Client: The target is a sigma factor-like helix-turn-helix DNA-binding protein from Streptomyces: MCWRQATPLDAPGENPIGEEDRQLLILLVSGLKDEAIARQLGWSVRTMRRRMSRLLESLGAANRFQAGVIAARSGWL

The starting design is an 85-residue minibinder: SSSSEEFGGLSLEKIEKIMELWKKLFPAVEDIPEMGEEQIEEVVEKFIDELAEIMGIDPEHKKELKEELMEFLLSLKEELKKENS

A model of the two together, with the target as the first chain:
Amino acid sequence: MCWRQATPLDAPGENPIGEEDRQLLILLVSGLKDEAIARQLGWSVRTMRRRMSRLLESLGAANRFQAGVIAARSGWL
Amino acid sequence: SSSSEEFGGLSLEKIEKIMELWKKLFPAVEDIPEMGEEQIEEVVEKFIDELAEIMGIDPEHKKELKEELMEFLLSLKEELKKENS
Repeated sequence: MCWRQATPLDAPGENPIGEEDRQLLILLVSGLKDEAIARQLGWSVRTMRRRMSRLLESLGAANRFQAGVIAARSGWL
Repeated sequence: SSSSEEFGGLSLEKIEKIMELWKKLFPAVEDIPEMGEEQIEEVVEKFIDELAEIMGIDPEHKKELKEELMEFLLSLKEELKKENS
């Protein structure tokens, strides 16, 4: 039994994930530290954290591991 | 799926390995309500050890990731037990 999603369909075609957000998602689920993620993207750590927070919110995820589960289930990875 | 070698320096092969590893995790997540803490710890250890092998993650960060994943799965177990009881 899967945990419930109260609102949207589980369809990859409706997510607002742009290419930069997809790159961030992949780095997030790779296990890299915040500083390493920021360095790889050429961002400050503060910018990376802000973008990460927005990405997590758009996915309905509380943390990187929930985001990874959601993305894998939806086929975004 | 536009750029494969531009994902923060991750090769396509690494990305595929990470994706396969994450696919292994979510079936275990569905069984969490029936798992004891020791079983959950085994899942965490195996997942993080494999991730660290793919990405070359150092031991201190590996420990942090294990703690974070363990907290996530225990919290999830508690929420799912409320729905299944």

What does the site look like?

Consultant: The binder covers the target's helical stretch from Q23 to S30, the G31 to K33 loop, and a largely hydrophobic patch around F65 and V69, with R64 at its edge. All structures and binding effects here come from computed models of the complex, not from measurements.

Client: Trial 1 makes the replacements G8A and F72W. Binder G8 grazes target L27 and Q40, while F72 lies against N63, F65 and Q66. What happens?

Consultant: The modelled interface improves, making this the working design. A8 rests on target Q23 and L27, with a backbone hydrogen bond to Q40, and W72 extends to V69. Both add nonpolar surface, so either could be responsible.

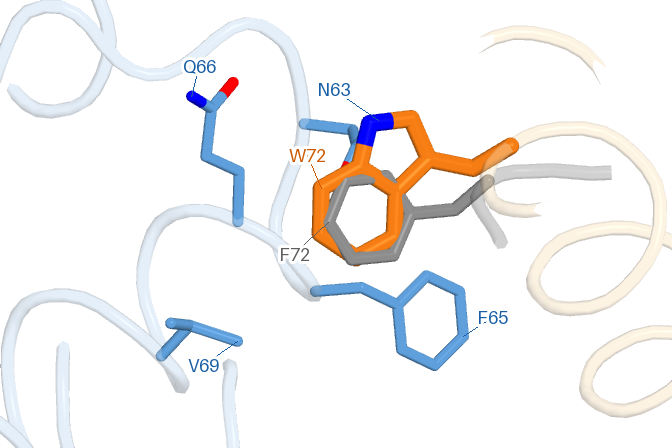
F72W beside target N63, F65, Q66 and V69, with the old side chain gray, the new orange and the target blue. Throughout, dashed lines are the polar contacts of just the one model drawn; some don't hold up in repeat predictions, and the text doesn't count them.

Client: Trial 2 tries L10I and D58S. Binder L10 touches target L27, and D58 now forms a salt bridge with K33.

Consultant: It scores about level, so the working design stays. I10 still meets target L27, while S58 loses the bridge, which seems dispensable.

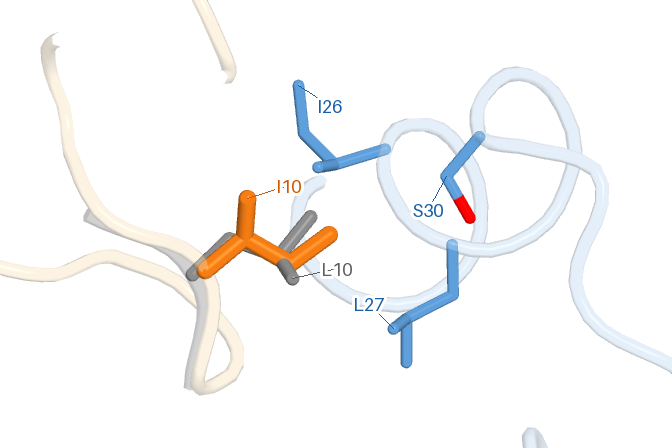
L10I near target I26, L27 and S30.

Client: Trial 3 is W22Y alone. That tryptophan hydrogen-bonds to the target's V29 backbone and contacts V29, F65, G68 and V69.

Consultant: The modelled interaction gets stronger, and Y22 is carried forward. Tyrosine keeps the bond and those contacts, while binder L25 reaches target V69, and binder F47 and I48 reach F65. The smaller ring may let its neighbors settle closer.

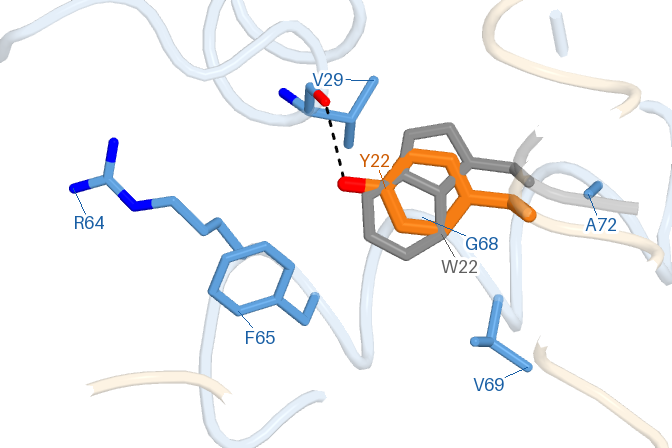
W22Y among target V29, F65, G68 and V69.

Client: Trial 4 combines A8L, Y22W, F26H and L76Y. Binder A8 meets target Q23, L27 and Q40, Y22 sits between V29 and F65, F26 touches V69 and R73, and L76 has no steady partner.

Consultant: This scores below the working design. L8 gains target I26 but loses the Q40 bond, H26 adds A72, and Y76 stays free. Binder L10 and I15 lose their contacts. Restoring tryptophan probably contributes, given trial 3.

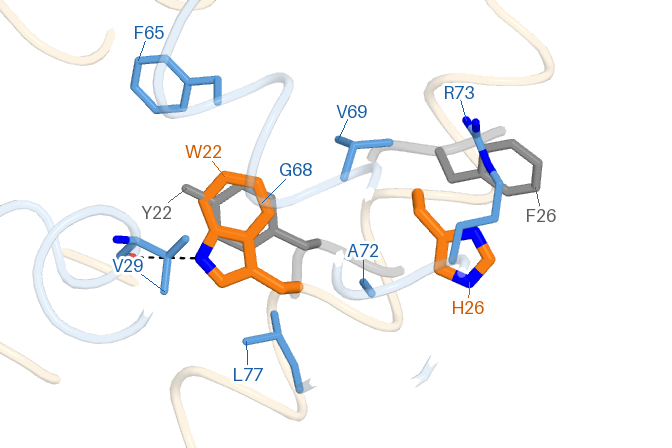
Y22W and F26H near target V29, F65, V69 and R73.

Client: Trial 5 brings G9R, Y22F, E68I and E83P. Binder G9 brushes target Q40, Y22 bonds to V29, E68 pairs with R64, and E83 has no regular contact.

Consultant: It is predicted to bind far worse, with no reliable placement on the target. Phenylalanine lacks the bonding hydroxyl, isoleucine cannot form a salt bridge, and proline disrupts helices, but the blame cannot be divided.

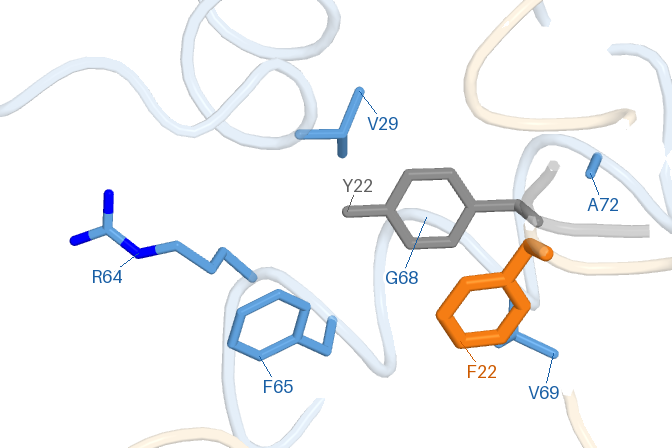
Y22F laid onto the earlier pose, near target V29, F65 and V69.

Client: Trial 6 has L25M, V29A, F47R and E68K. Binder L25 touches target V69, F47 touches F65, E68 pairs with R64, and the binder's V29 is free.

Consultant: The modelled interface deteriorates sharply, and the binder's position is uncertain. Lysine facing target R64 and arginine beside hydrophobic F65 are both plausible causes.

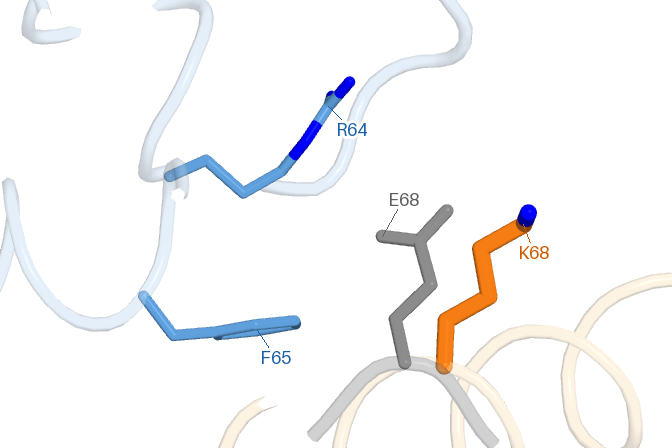
E68K laid onto the earlier pose, beside target R64 and F65.

Client: What about trial 7, F7M and M19R? Binder F7 covers target R22, Q23 and I26, and M19 meets A72 and L77.

Consultant: Predicted binding hardly changes, so neither is kept. M7 retains only target I26, while R19 hydrogen-bonds to the L77 backbone. A loss and a gain may cancel.

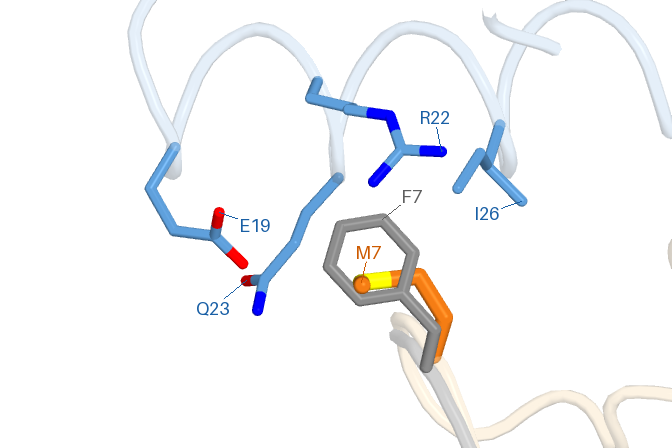
F7M beside target E19, R22, Q23 and I26.

Client: Trial 8 is Y22E, replacing the ring that bonds to target V29 and leans on F65.

Consultant: The modelled interaction gets much weaker. E22 touches target G68, V69 and A72 but loses V29 and F65, hydrogen bond included. A short, charged side chain probably suits this hydrophobic pocket poorly.

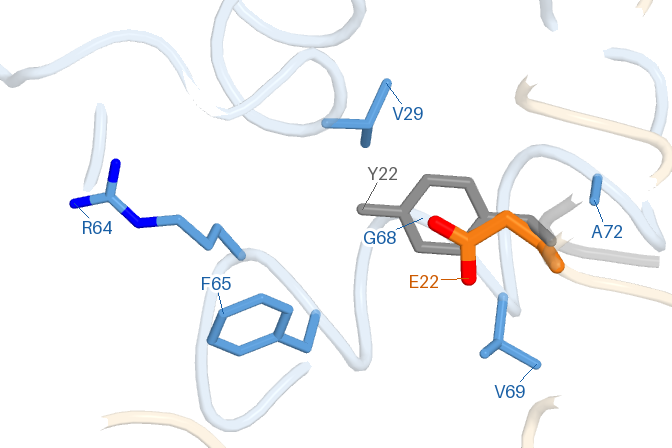
Y22E among target V29, F65, G68, V69 and A72.

Client: Trial 9 pairs Y22N, in that same pocket, with I57S. Binder I57 rests against target G31.

Consultant: It scores far below the working design. N22 reaches only target G68, and S57 has no lasting contact. Asparagine is neutral, so lost size and reach may matter here, although I57S could share the cost.

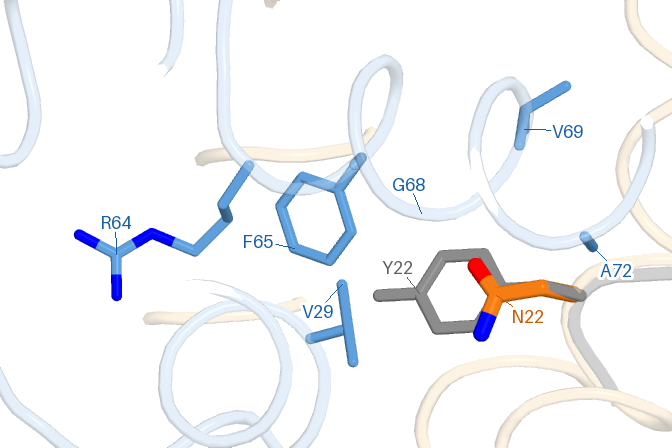
Y22N near target V29, F65 and G68.

Client: Trial 10 makes E16R, M19K, K23L and H61R. Binder E16 is free, M19 meets target A72 and L77, K23 skims A72, and H61 bonds to the G31 backbone and touches K33.

Consultant: This is predicted to bind better and becomes the working design. K19 adds a hydrogen bond to the target's L77 backbone, L23 lies against A72 and R73, and R61 bonds to both the G31 and L32 backbones. R16 remains free. The added contacts may outweigh R61's closeness to the like-charged target R64, but no replacement is isolated.

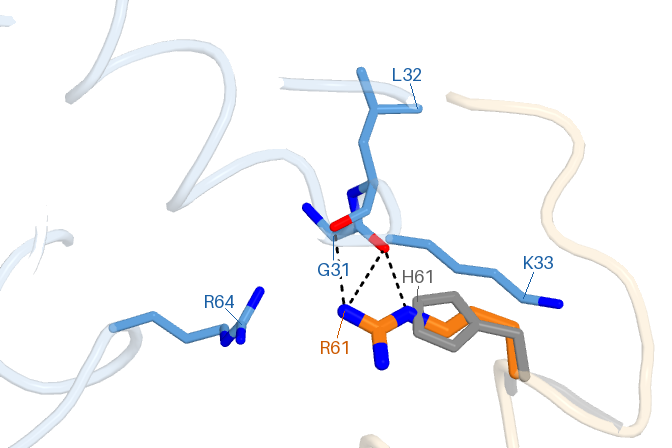
H61R beside target G31, L32, K33 and R64.

Client: Trial 11 tries F7I, K19W, L25V and W72L. Binder F7 spans target E19, R22, Q23 and I26, K19 bonds to L77, L25 meets V69, and W72 covers N63, F65 and Q66.

Consultant: The modelled interface deteriorates badly. I7 keeps only target I26, W19 adds A71 but loses the L77 bond, and V25 drops V69, while L72 retains its partners. Several losses probably accumulate.

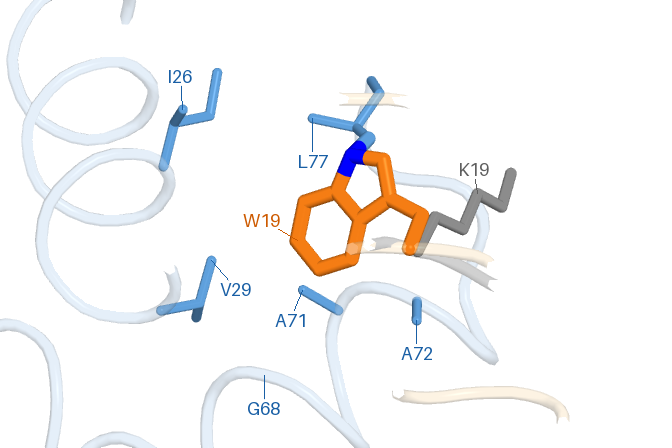
K19W near target A71, A72 and L77.

Client: Trial 12 is I18V, where the binder's isoleucine contacts target S30.

Consultant: The modelled interaction is essentially unchanged, and I18 stays. Valine only grazes target V29 and S30, suggesting that this contact contributes little.

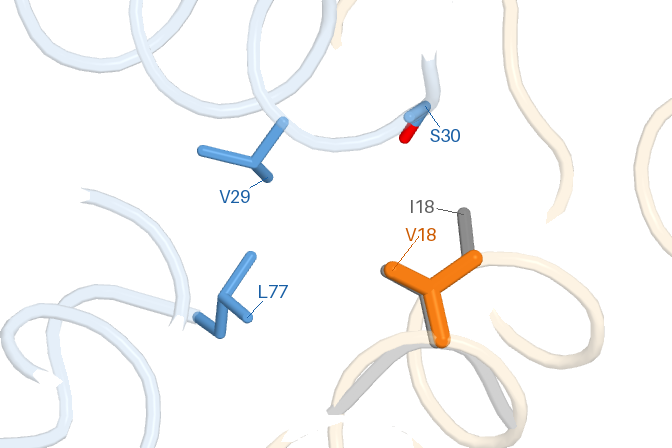
I18V near target V29 and S30.

Client: Trial 13 combines I48L, D58L, L65F and E68K. Binder I48 touches target F65, D58 brushes K33, L65 meets G31 and F65, and E68 pairs with R64.

Consultant: It scores far below the working design, and no dependable pose emerges. As in trials 5 and 6, E68 is gone, which points to its salt bridge. It never changes alone, however, and crowding from L65F could also matter.

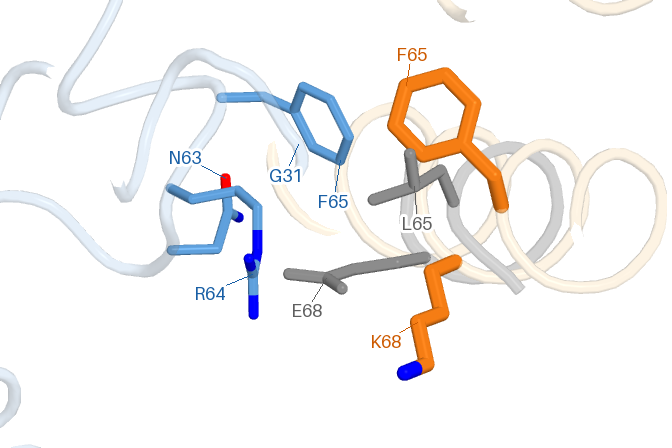
E68K and L65F laid onto the earlier pose, near target G31, R64 and F65.

Client: Trial 14 has F7W, M55K, L76Q and L80I. Binder F7 spans target E19 to I26, M55 meets S30 and L32, L76 touches W3, and L80 skims it.

Consultant: Predicted binding is worse. W7 shifts toward target L27, which binder A8 and L10 lose, perhaps through crowding. K55 keeps only target L32, and Q76 and I80 make no steady contact.

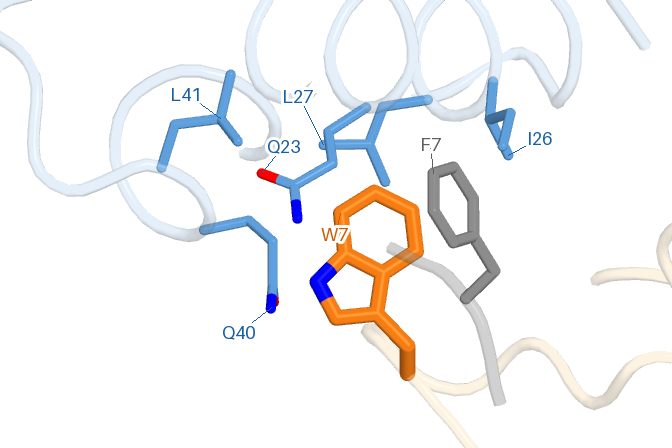
F7W near target Q23, I26 and L27, with the old binder laid onto the new pose.

Client: Trial 15 is V29I in the binder, where valine touches target W3.

Consultant: The two score about the same, so valine remains. Isoleucine leaves target W3 and just reaches V69, so this position seems peripheral.

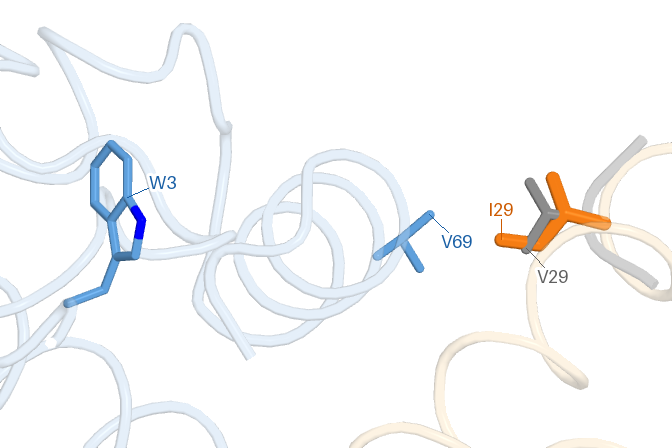
Binder V29I near target W3 and V69.

Client: Trial 16 brings F7V, L10V, Y22N and L51M. Binder F7 spans target E19 to I26, L10 meets L27, Y22 bonds to V29, and L51 touches S30.

Consultant: The modelled interaction gets weaker. N22 bonds to the target's V69 backbone but loses V29 and F65. V7 keeps only target Q23 and I26, V10 moves to I26, and M51 retains S30. The new bond seemingly cannot offset the lost packing.

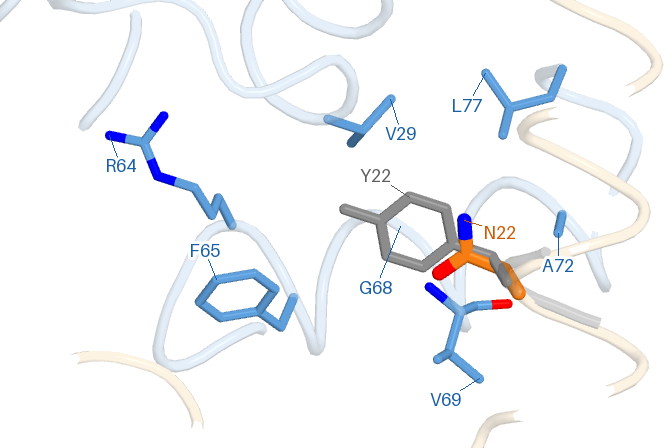
Y22N among target V29, F65, G68 and V69.

Client: Trial 17 is M55L. The binder's methionine lies across target S30 and L32.

Consultant: The modelled interface deteriorates. Leucine keeps only target S30, and binder L10, I18 and I57 lose contacts too. Methionine's long, flexible, nonpolar chain probably fits this loop better.

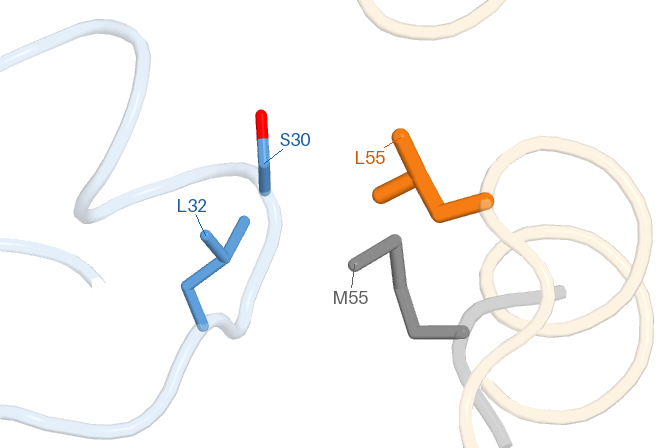
M55L beside target S30 and L32.

Client: Trial 18 is E83A, at a binder position with no stable target contact.

Consultant: It is predicted to bind about as well, and is not kept. Alanine is equally unengaged, so its own contacts do not explain the small shifts elsewhere.

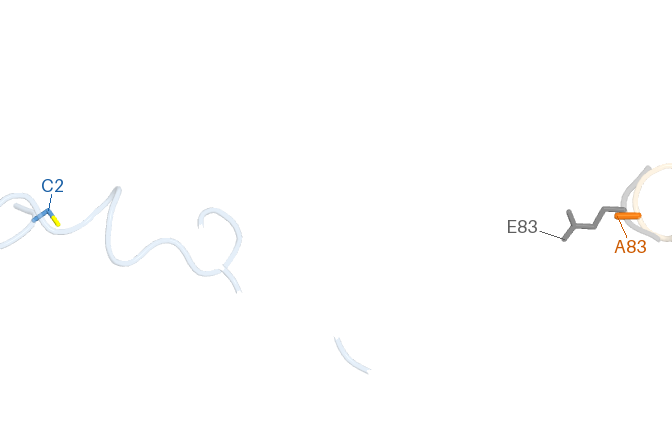
E83A with target C2.

Client: Trial 19 is F26L. That binder ring touches target W3, V69 and R73.

Consultant: The modelled interface holds about even, and F26 stays. Leucine retains only target R73, so the ring's wider reach appears optional.

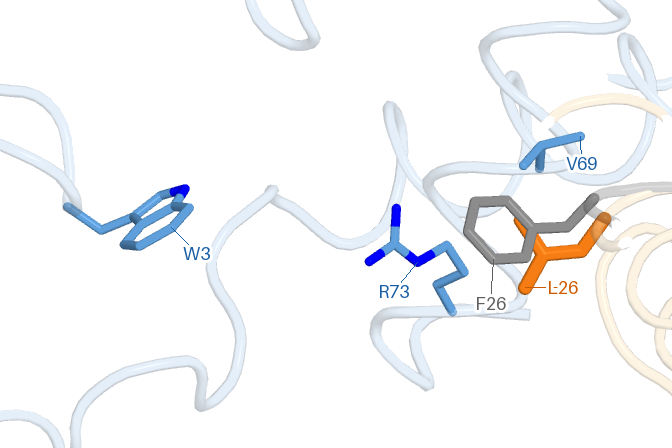
F26L near target W3, V69 and R73.

Client: Which design comes out best?

Consultant: The one from trial 10, carrying G8A, E16R, M19K, W22Y, K23L, H61R and F72W. It is predicted to bind far better than the start, with a confidently modelled interface.

Its sequence is: SSSSEEFAGLSLEKIRKIKELYLKLFPAVEDIPEMGEEQIEEVVEKFIDELAEIMGIDPERKKELKEELMEWLLSLKEELKKENS

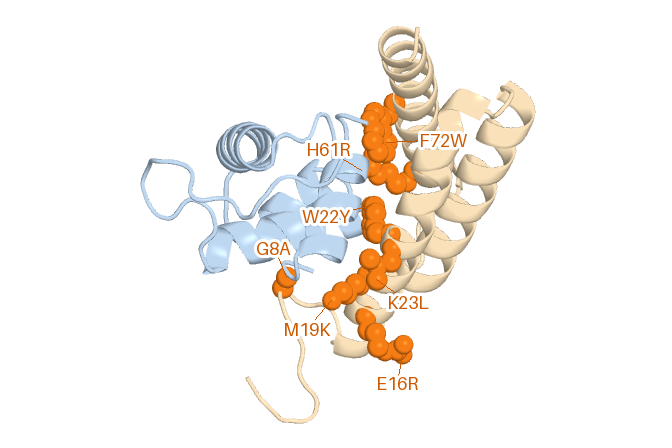
The final complex, with the target pale blue, the binder pale orange and the changed side chains as orange spheres.

Client: So what does this target want from a binder?

Consultant: The predictions most clearly favor tyrosine at binder position 22, filling the pocket by target F65 and V69 while bonding to the V29 backbone, and methionine at 55, across S30 and L32. They also favor hydrophobic side chains around target F65, including binder F47, L65 and W72, with F7 and A8 along the Q23 helix.

With less certainty, since these change only in groups, they favor glutamate at binder position 68 facing target R64, long hydrogen-bond donors at 19 and 61 reaching the target's backbone, and leucine at 23. Binder positions 18, 26, 29 and 83 tolerate the replacements tried. The predictions argue against short polar residues at 22, leucine at 55, and probably a positive charge at 68.